# Reshaping a nanobody against a halobacterial output domain

The starting design is a 117-residue nanobody, modelled with its three CDR loops and part of its framework against a halobacterial output domain-containing protein.

Target sequence: MAAPSKRSPDPDGDRPSKAIIAAIACHEGVDVTAVEPPAYDPLYSVVDPGALDEIFREHASPTTRVTLTYAGYEVIVFGDGRVEVTDPPTGETVARRFRD

Starting nanobody: QVQLVESGGGLVQPGGSLRLSCAASRSLSSFYLVGWYRQAPGKERESVASHYGDYFPLYADSVKGRFTISRDNAKNTVYLQMNSLKPEDTAVYYCTTYDRATNERSWGQGTQVTVSS

Modelled complex:
Amino acid sequence: MAAPSKRSPDPDGDRPSKAIIAAIACHEGVDVTAVEPPAYDPLYSVVDPGALDEIFREHASPTTRVTLTYAGYEVIVFGDGRVEVTDPPTGETVARRFRD
Amino acid sequence: QVQLVESGGGLVQPGGSLRLSCAASRSLSSFYLVGWYRQAPGKERESVASHYGDYFPLYADSVKGRFTISRDNAKNTVYLQMNSLKPEDTAVYYCTTYDRATNERSWGQGTQVTVSS
């Protein structure tokens, strides 16, 4: 079940990098501040968070996507303003929006 | 070895405010994460707020809307502005960092915050 995603420009959730962290926290059942080493590798070990966010700020078309594997999850960032984080063994997906 | 020195703790009445400071011995750009943990008597140490690189802050649900983490890169200093303090915020507050290159975590010595009428 995808998380309910509404048009909500939350300053804390207005970037792909943060949305990824929130989705991981949701999958793991932990507070977002708990997604940190040593329990979880840092996001920058797989992508520069600033560079990722910039791809989707200035030139994102709705068809743009970036795919990466992080913390054992498959992560897809879409140009239409959503992040999907899927647990491969179960196929369960958590969705977050960083832009409406 | 990074040195982290906290200050700004003290005794304050409920509803009051305090601003904690953490001076780091290295540039904050060395850390992918800087943050604040706290430990109340008889409780486990818990994360309060963190700043992910220089990109964005994250807050524990228990402090969201009351606490603000910020950075001054020129002074290598991390702040925690604590407003609307409650007795349950009473704890030793620790500054912490994660090194970008080594993933080593460092801790300050802690500063006591006591919220009591």

Numbering runs sequentially along each chain rather than by an antibody scheme. All structures and binding changes here are computed, and none has been observed in an experiment.

The binder's CDR2 lays Phe56 against target Arg15, Ser17 and Lys18, Tyr55 against target Pro49 and Gly50, and Leu58 against target Val32. Binder Tyr32 and Arg100 meet target Tyr44, while binder Tyr37 and Arg105 hold target Glu36. Each mutant is built on, and compared with, the best so far, called the working design.

## The CDR loops and the target's Pro42–Tyr44 stretch

What does Y59Q/N103L do? Tyr59 in CDR2 only grazes target Asp31, Val32 and Thr33, and Asn103 in CDR3 has no lasting contact.

Prediction: The mutant ranks better and becomes the working design. Gln59 stays peripheral, while Leu103 settles against target Pro42. That nonpolar contact is a plausible cause, though neither change is tested alone.

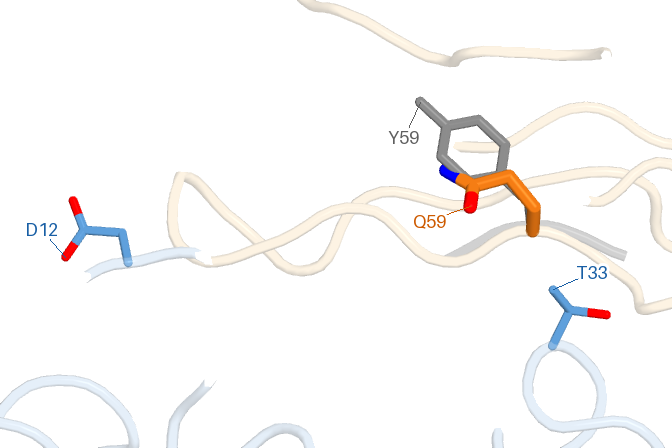
Y59Q near target Asp12 and Thr33, with the old side chain gray, the new one orange and target residues blue. Only one of the repeated predictions is pictured each time, with dashes for its possible hydrogen bonds; the discussion ignores those that don't recur across predictions.

How does Y32M/Y55H/L103W compare? Tyr32 in CDR1 now lies against target Pro37, Pro42 and Tyr44. Tyr55 covers target Pro49 and Gly50 and hydrogen-bonds through its backbone to target Arg15, and Leu103 touches target Pro42.

Prediction: These changes are expected to hurt. His55 gains a hydrogen bond to target Tyr44 and Trp103 reaches target Ser45, but Met32 loses target Pro37 and His55 loses target Gly50. The lost packing may outweigh the gains.

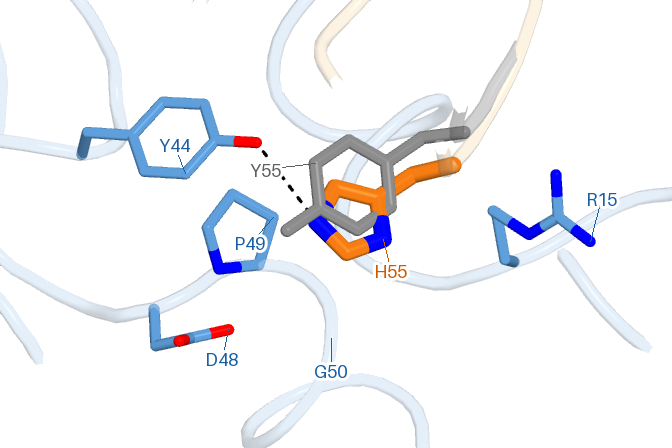
Y55H with target Arg15, Tyr44, Asp48, Pro49 and Gly50.

What about Y32R/R100A/R105A? Besides Tyr32, this replaces CDR3's Arg100, whose backbone hydrogen-bonds to target Tyr44, and Arg105, which forms a salt bridge with target Glu36.

Prediction: The mutant ranks far worse, and no reliable pose emerges. Losing an aromatic contact and a charge pair together could explain it.

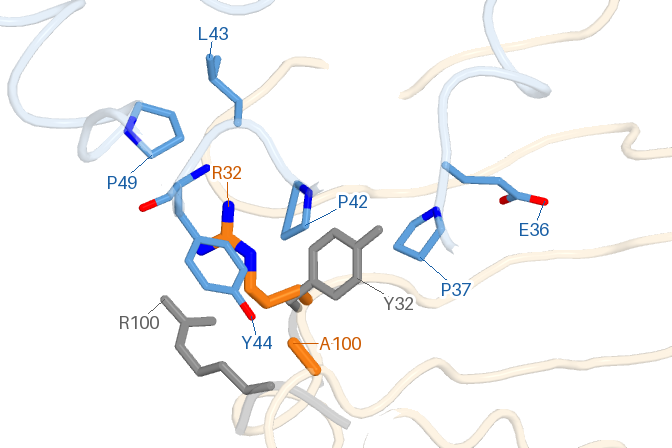
Y32R/R100A overlaid on the working design's pose, near target Glu36, Pro37, Pro42 and Tyr44.

## CDR2 beside the target's Lys18

How does P57N fare? The backbone of Pro57 hydrogen-bonds to target Lys18.

Prediction: It is expected to reduce affinity. Asn57 keeps that bond and adds hydrogen bonds to target Asp12 and the backbone of target Pro11, so the contacts do not explain the decline.

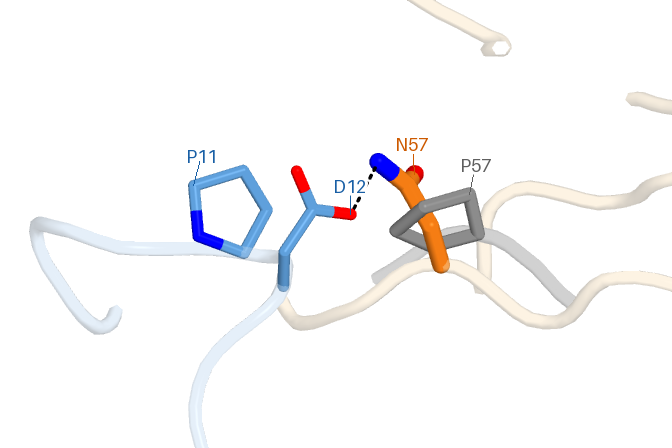
P57N with target Pro11 and Asp12.

What follows from S50T/F56W? Ser50 just brushes target Thr33, and Phe56 rests on target Arg15, Ser17 and Lys18.

Prediction: This is expected to be a weaker binder. Thr50 remains marginal, while Trp56 adds packing on target Ile21 and a hydrogen bond to target Ser17. The larger ring may fit less comfortably, but either change could be responsible.

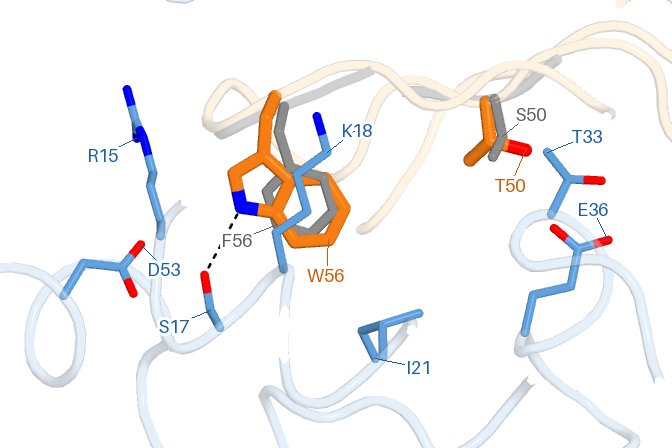
S50T/F56W among target Arg15, Ser17, Lys18, Ile21 and Thr33.

Where does Y32L/Y55K/L58K land? Tyr32 and Tyr55 both cover target prolines, and Leu58 sits against target Lys18 and Val32.

Prediction: It ranks far worse, with no trustworthy placement. The new lysines would bring positive charge near target Arg15 and Lys18, a possible cost on top of the lost rings.

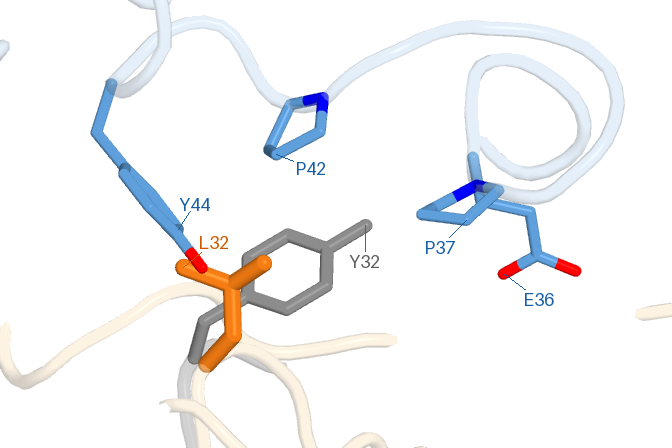
Y32L overlaid on the working design's pose, with target Glu36, Pro37, Pro42 and Tyr44.

And Y32N/L33Y/P57L? Along with Tyr32 and Pro57, the backbone partner of target Lys18, this changes Leu33 in CDR1, which skims target Glu36.

Prediction: The combination is predicted to destabilize the complex greatly, and its pose is uncertain. Small, polar asparagine probably cannot replace the packing of Tyr32, and the two bulkier residues may add crowding.

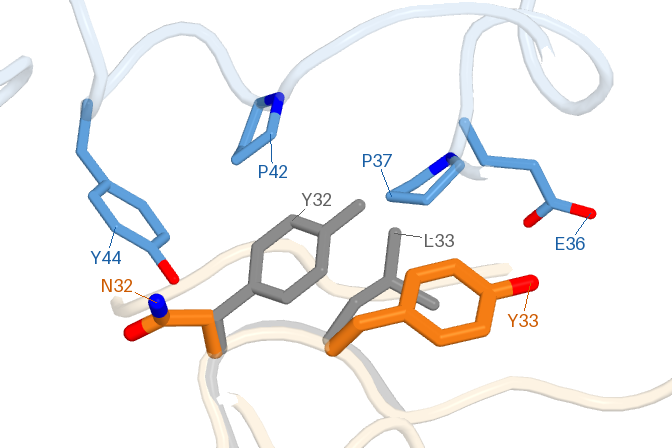
Y32N/L33Y overlaid on the working design's pose, beside target Glu36, Pro37, Pro42 and Tyr44.

## Around the target's Glu36

What is the effect of L33A/Y52S/R105T? Leu33 has little contact, Tyr52 in CDR2 hydrogen-bonds to the backbone of target Val35, and Arg105 pairs with target Glu36.

Prediction: The changes are expected to hurt badly, leaving no dependable pose. Serine and threonine are probably too short to reach the old partners.

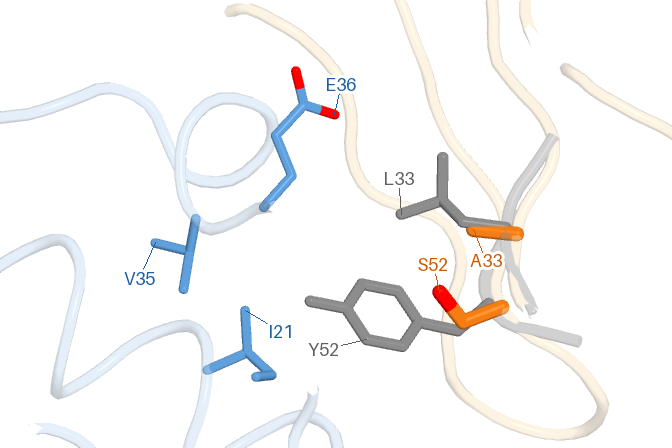
L33A/Y52S overlaid on the working design's pose, with target Ile21, Val35 and Glu36.

What happens with R100W/R105M? These arginines bond to target Tyr44 and Glu36, respectively.

Prediction: This mutant ranks far worse and cannot be placed with confidence. Methionine cannot form the salt bridge, a likely loss, although the bulk of Trp100 may also matter.

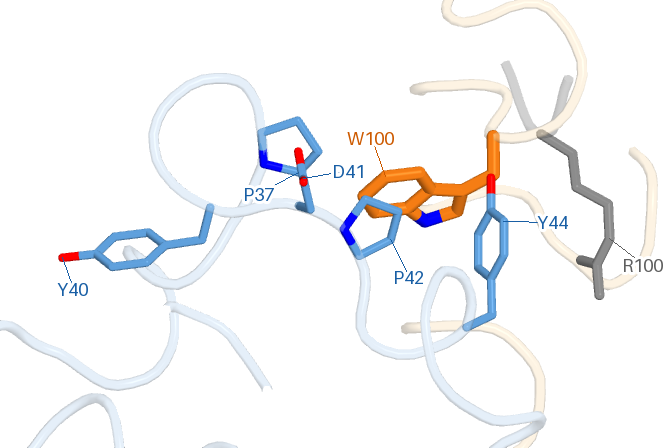
R100W overlaid on the working design's pose, near target Pro37, Tyr40, Pro42 and Tyr44.

## The CDR2 face and neighboring aromatics

What does Y55L do alone? Tyr55 lies on target Pro49 and Gly50, with its backbone bonded to target Arg15.

Prediction: It is expected to enhance affinity and joins the working design. Leu55 keeps the packing without the hydrogen bond. Binder Tyr52 gains contact with target Tyr44, while binder Tyr32 leaves target Pro37. A compact hydrophobic side chain seems to suit this nonpolar patch.

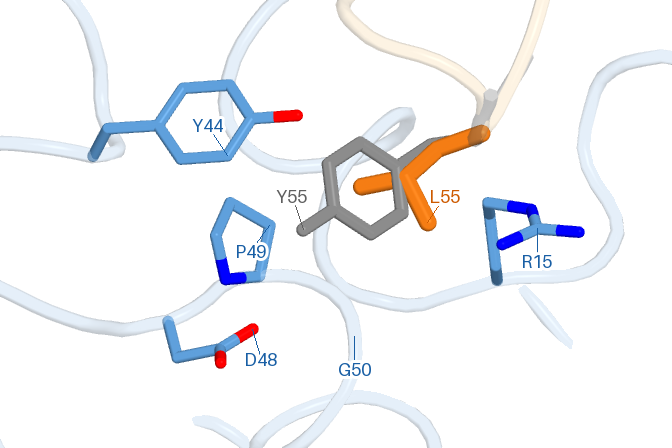
Y55L with target Arg15, Tyr44, Asp48, Pro49 and Gly50.

How does Y52M/F56Y turn out? Tyr52 now touches target Ile21, Leu43 and Tyr44 and hydrogen-bonds to the Leu43 backbone. Phe56 still rests on target Arg15, Ser17 and Lys18.

Prediction: It is expected to be a much weaker binder, with no settled pose. Methionine lacks the ring and hydroxyl of Tyr52, and the added hydroxyl at 56 may be hard to accommodate. Their effects cannot be separated.

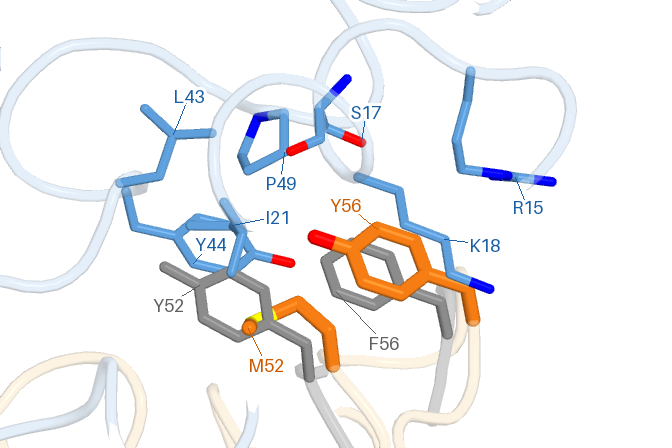
Y52M/F56Y among target Arg15, Ser17, Lys18, Ile21, Leu43 and Tyr44.

What comes of Y32T/Y98R? Tyr32 contacts target Pro42 and Tyr44, while Tyr98 in CDR3 leans on target Pro37 and hydrogen-bonds to its backbone.

Prediction: The mutant ranks far worse and docks differently. Thr32 hydrogen-bonds to target Glu54, and Arg98 forms a salt bridge with it but sits near the like charge of target Arg57. These contacts apparently fail to replace the original interface.

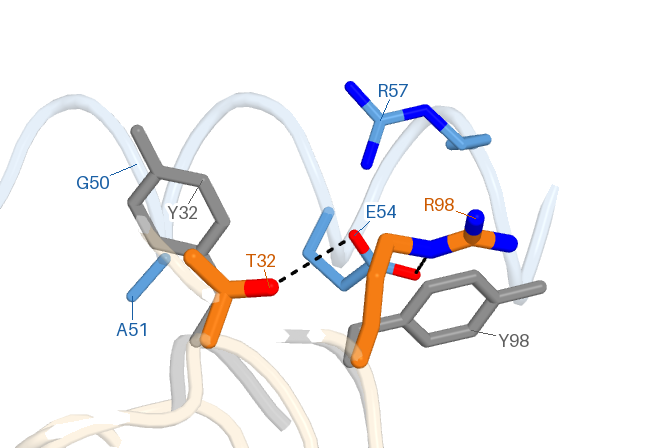
Y32T/Y98R with the old binder overlaid on the new pose, near target Gly50, Ala51, Glu54 and Arg57.

Does L58I make a difference? Leu58 spans target Lys18 and Val32.

Prediction: The change is expected to hurt. Ile58 touches target Val32 and Thr33 but loses Lys18, and binder Tyr52 loses target Ile21. Branching closer to the backbone seems to point the side chain less usefully.

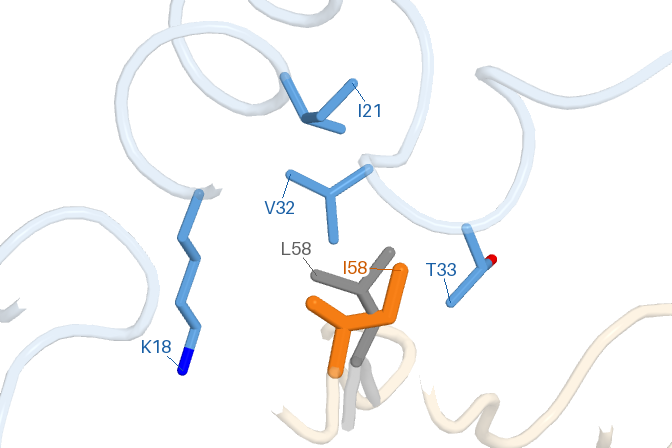
L58I with target Lys18, Ile21, Val32 and Thr33.

What about G53L? Gly53 in CDR2 hardly reaches target Tyr44.

Prediction: It is predicted to stabilize the complex and is carried forward. Leu53 meets target Pro49, probably extending the hydrophobic cover from Leu55. Binder Tyr32 regains target Pro37, and binder Tyr52 trades target Leu43 and Tyr44 for a hydrogen bond to the target's Val35 backbone.

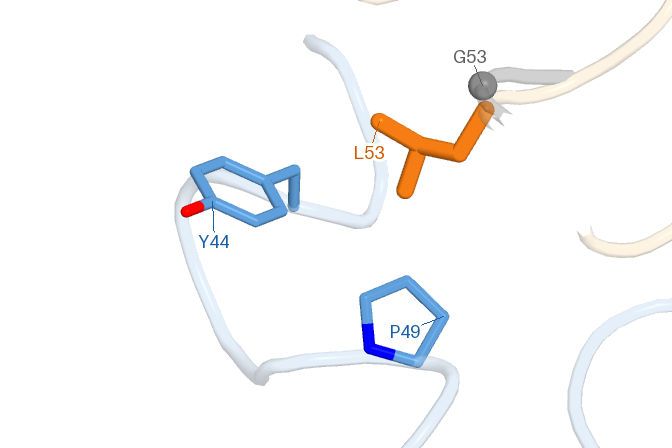
G53L with target Tyr44 and Pro49.

How does F56Q fare? The Phe56 ring lies along target Arg15, Ser17 and Lys18.

Prediction: It is expected to reduce affinity sharply, and no convincing pose remains. Flexible, polar glutamine probably cannot match a flat ring against the long arginine and lysine side chains.

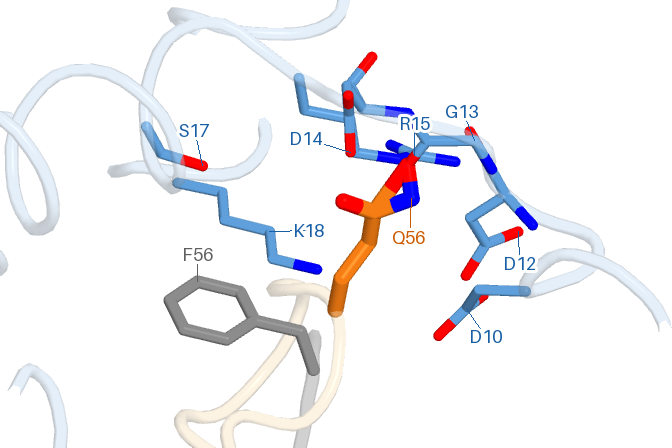
F56Q with target Asp12, Arg15, Ser17, Lys18 and nearby residues.

And L58D, at the leucine that touches target Lys18 and Val32?

Prediction: The mutant ranks far worse, without a reliable pose. Aspartate might in principle pair with the lysine, but this site appears to need nonpolar packing more.

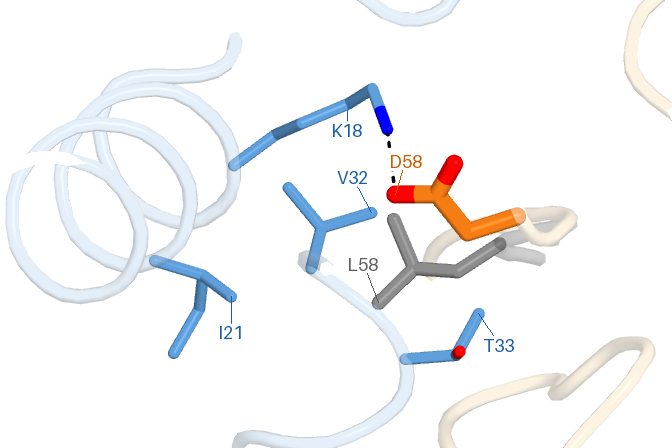
L58D with target Lys18, Ile21, Val32 and Thr33.

## CDR3 against the target's Pro37 and Tyr44

What does R100Y do? Arg100 now both lies against and hydrogen-bonds to target Tyr44.

Prediction: The mutant ranks about the same, so the working design stands. Tyr100 also packs on target Tyr44 and bonds to it through its backbone, suggesting that positive charge is dispensable here.

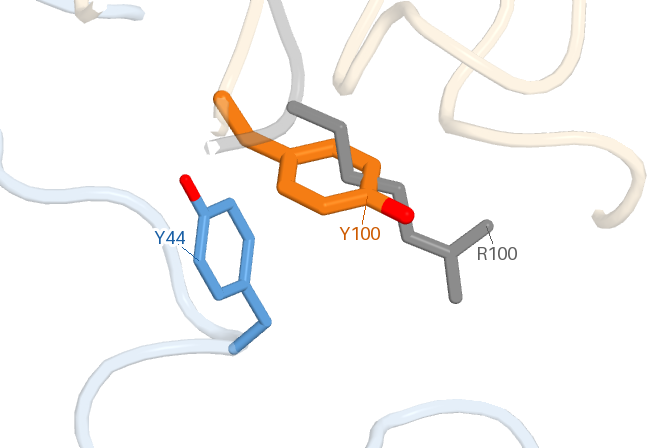
R100Y with target Tyr44.

How does P57G/Y98T/R100Y compare? Pro57 bonds to target Lys18, Tyr98 packs and bonds at target Pro37, and Arg100 meets target Tyr44.

Prediction: Together these changes are expected to help, and all are kept. Gly57 and Thr98 barely reach the old partners, Tyr100 holds target Tyr44, and binder Leu33 now packs on target Glu36. Since R100Y alone is neutral, the gain probably involves the smaller residues, perhaps by letting the loops settle closer, but the contacts leave this unclear.

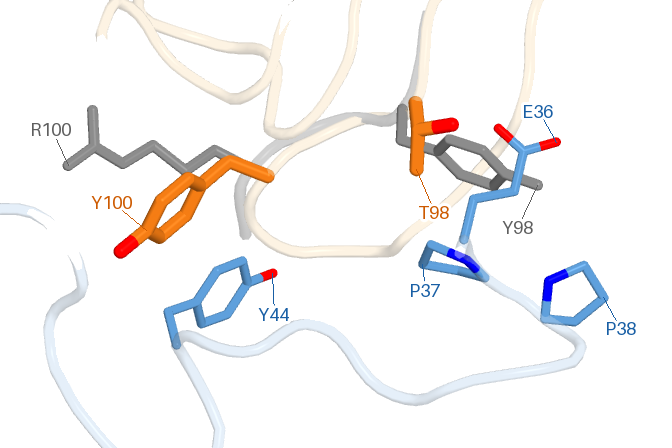
Y98T/R100Y with target Glu36, Pro37, Pro38 and Tyr44.

## What the target wants

The best design carries G53L/Y55L/P57G/Y59Q/Y98T/R100Y/N103L. It ranks far better than the start, and its interface is modelled with confidence.

Final sequence: QVQLVESGGGLVQPGGSLRLSCAASRSLSSFYLVGWYRQAPGKERESVASHYLDLFGLQADSVKGRFTISRDNAKNTVYLQMNSLKPEDTAVYYCTTTDYATLERSWGQGTQVTVSS

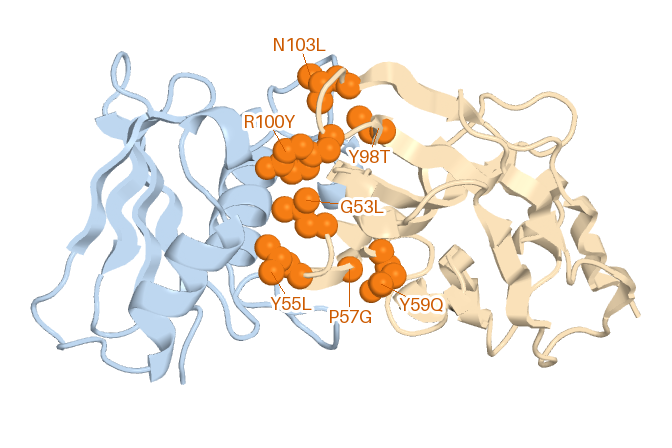
The final complex, with the target pale blue, the binder pale orange and side chains that differ from the start as orange spheres.

The predictions favor nonpolar cover for the target's prolines: binder leucines 53 and 55 on Pro49, and Leu103 with Tyr32 on Pro37 and Pro42. They also favor keeping binder Phe56 along target Arg15 to Lys18, and Leu58 between target Lys18 and Val32. Binder position 100 accepts arginine or tyrosine against target Tyr44.

Binder Tyr32, Tyr52 and Arg105 look worth preserving too, the last for its salt bridge to target Glu36. Every mutant replacing one ranks worse, though always alongside other changes.

The predictions disfavor glutamine at binder position 56 and aspartate or even isoleucine at 58. Extra hydrogen bonds are no guarantee either: Asn57 adds them and ranks worse, while Leu55 gives one up and ranks better.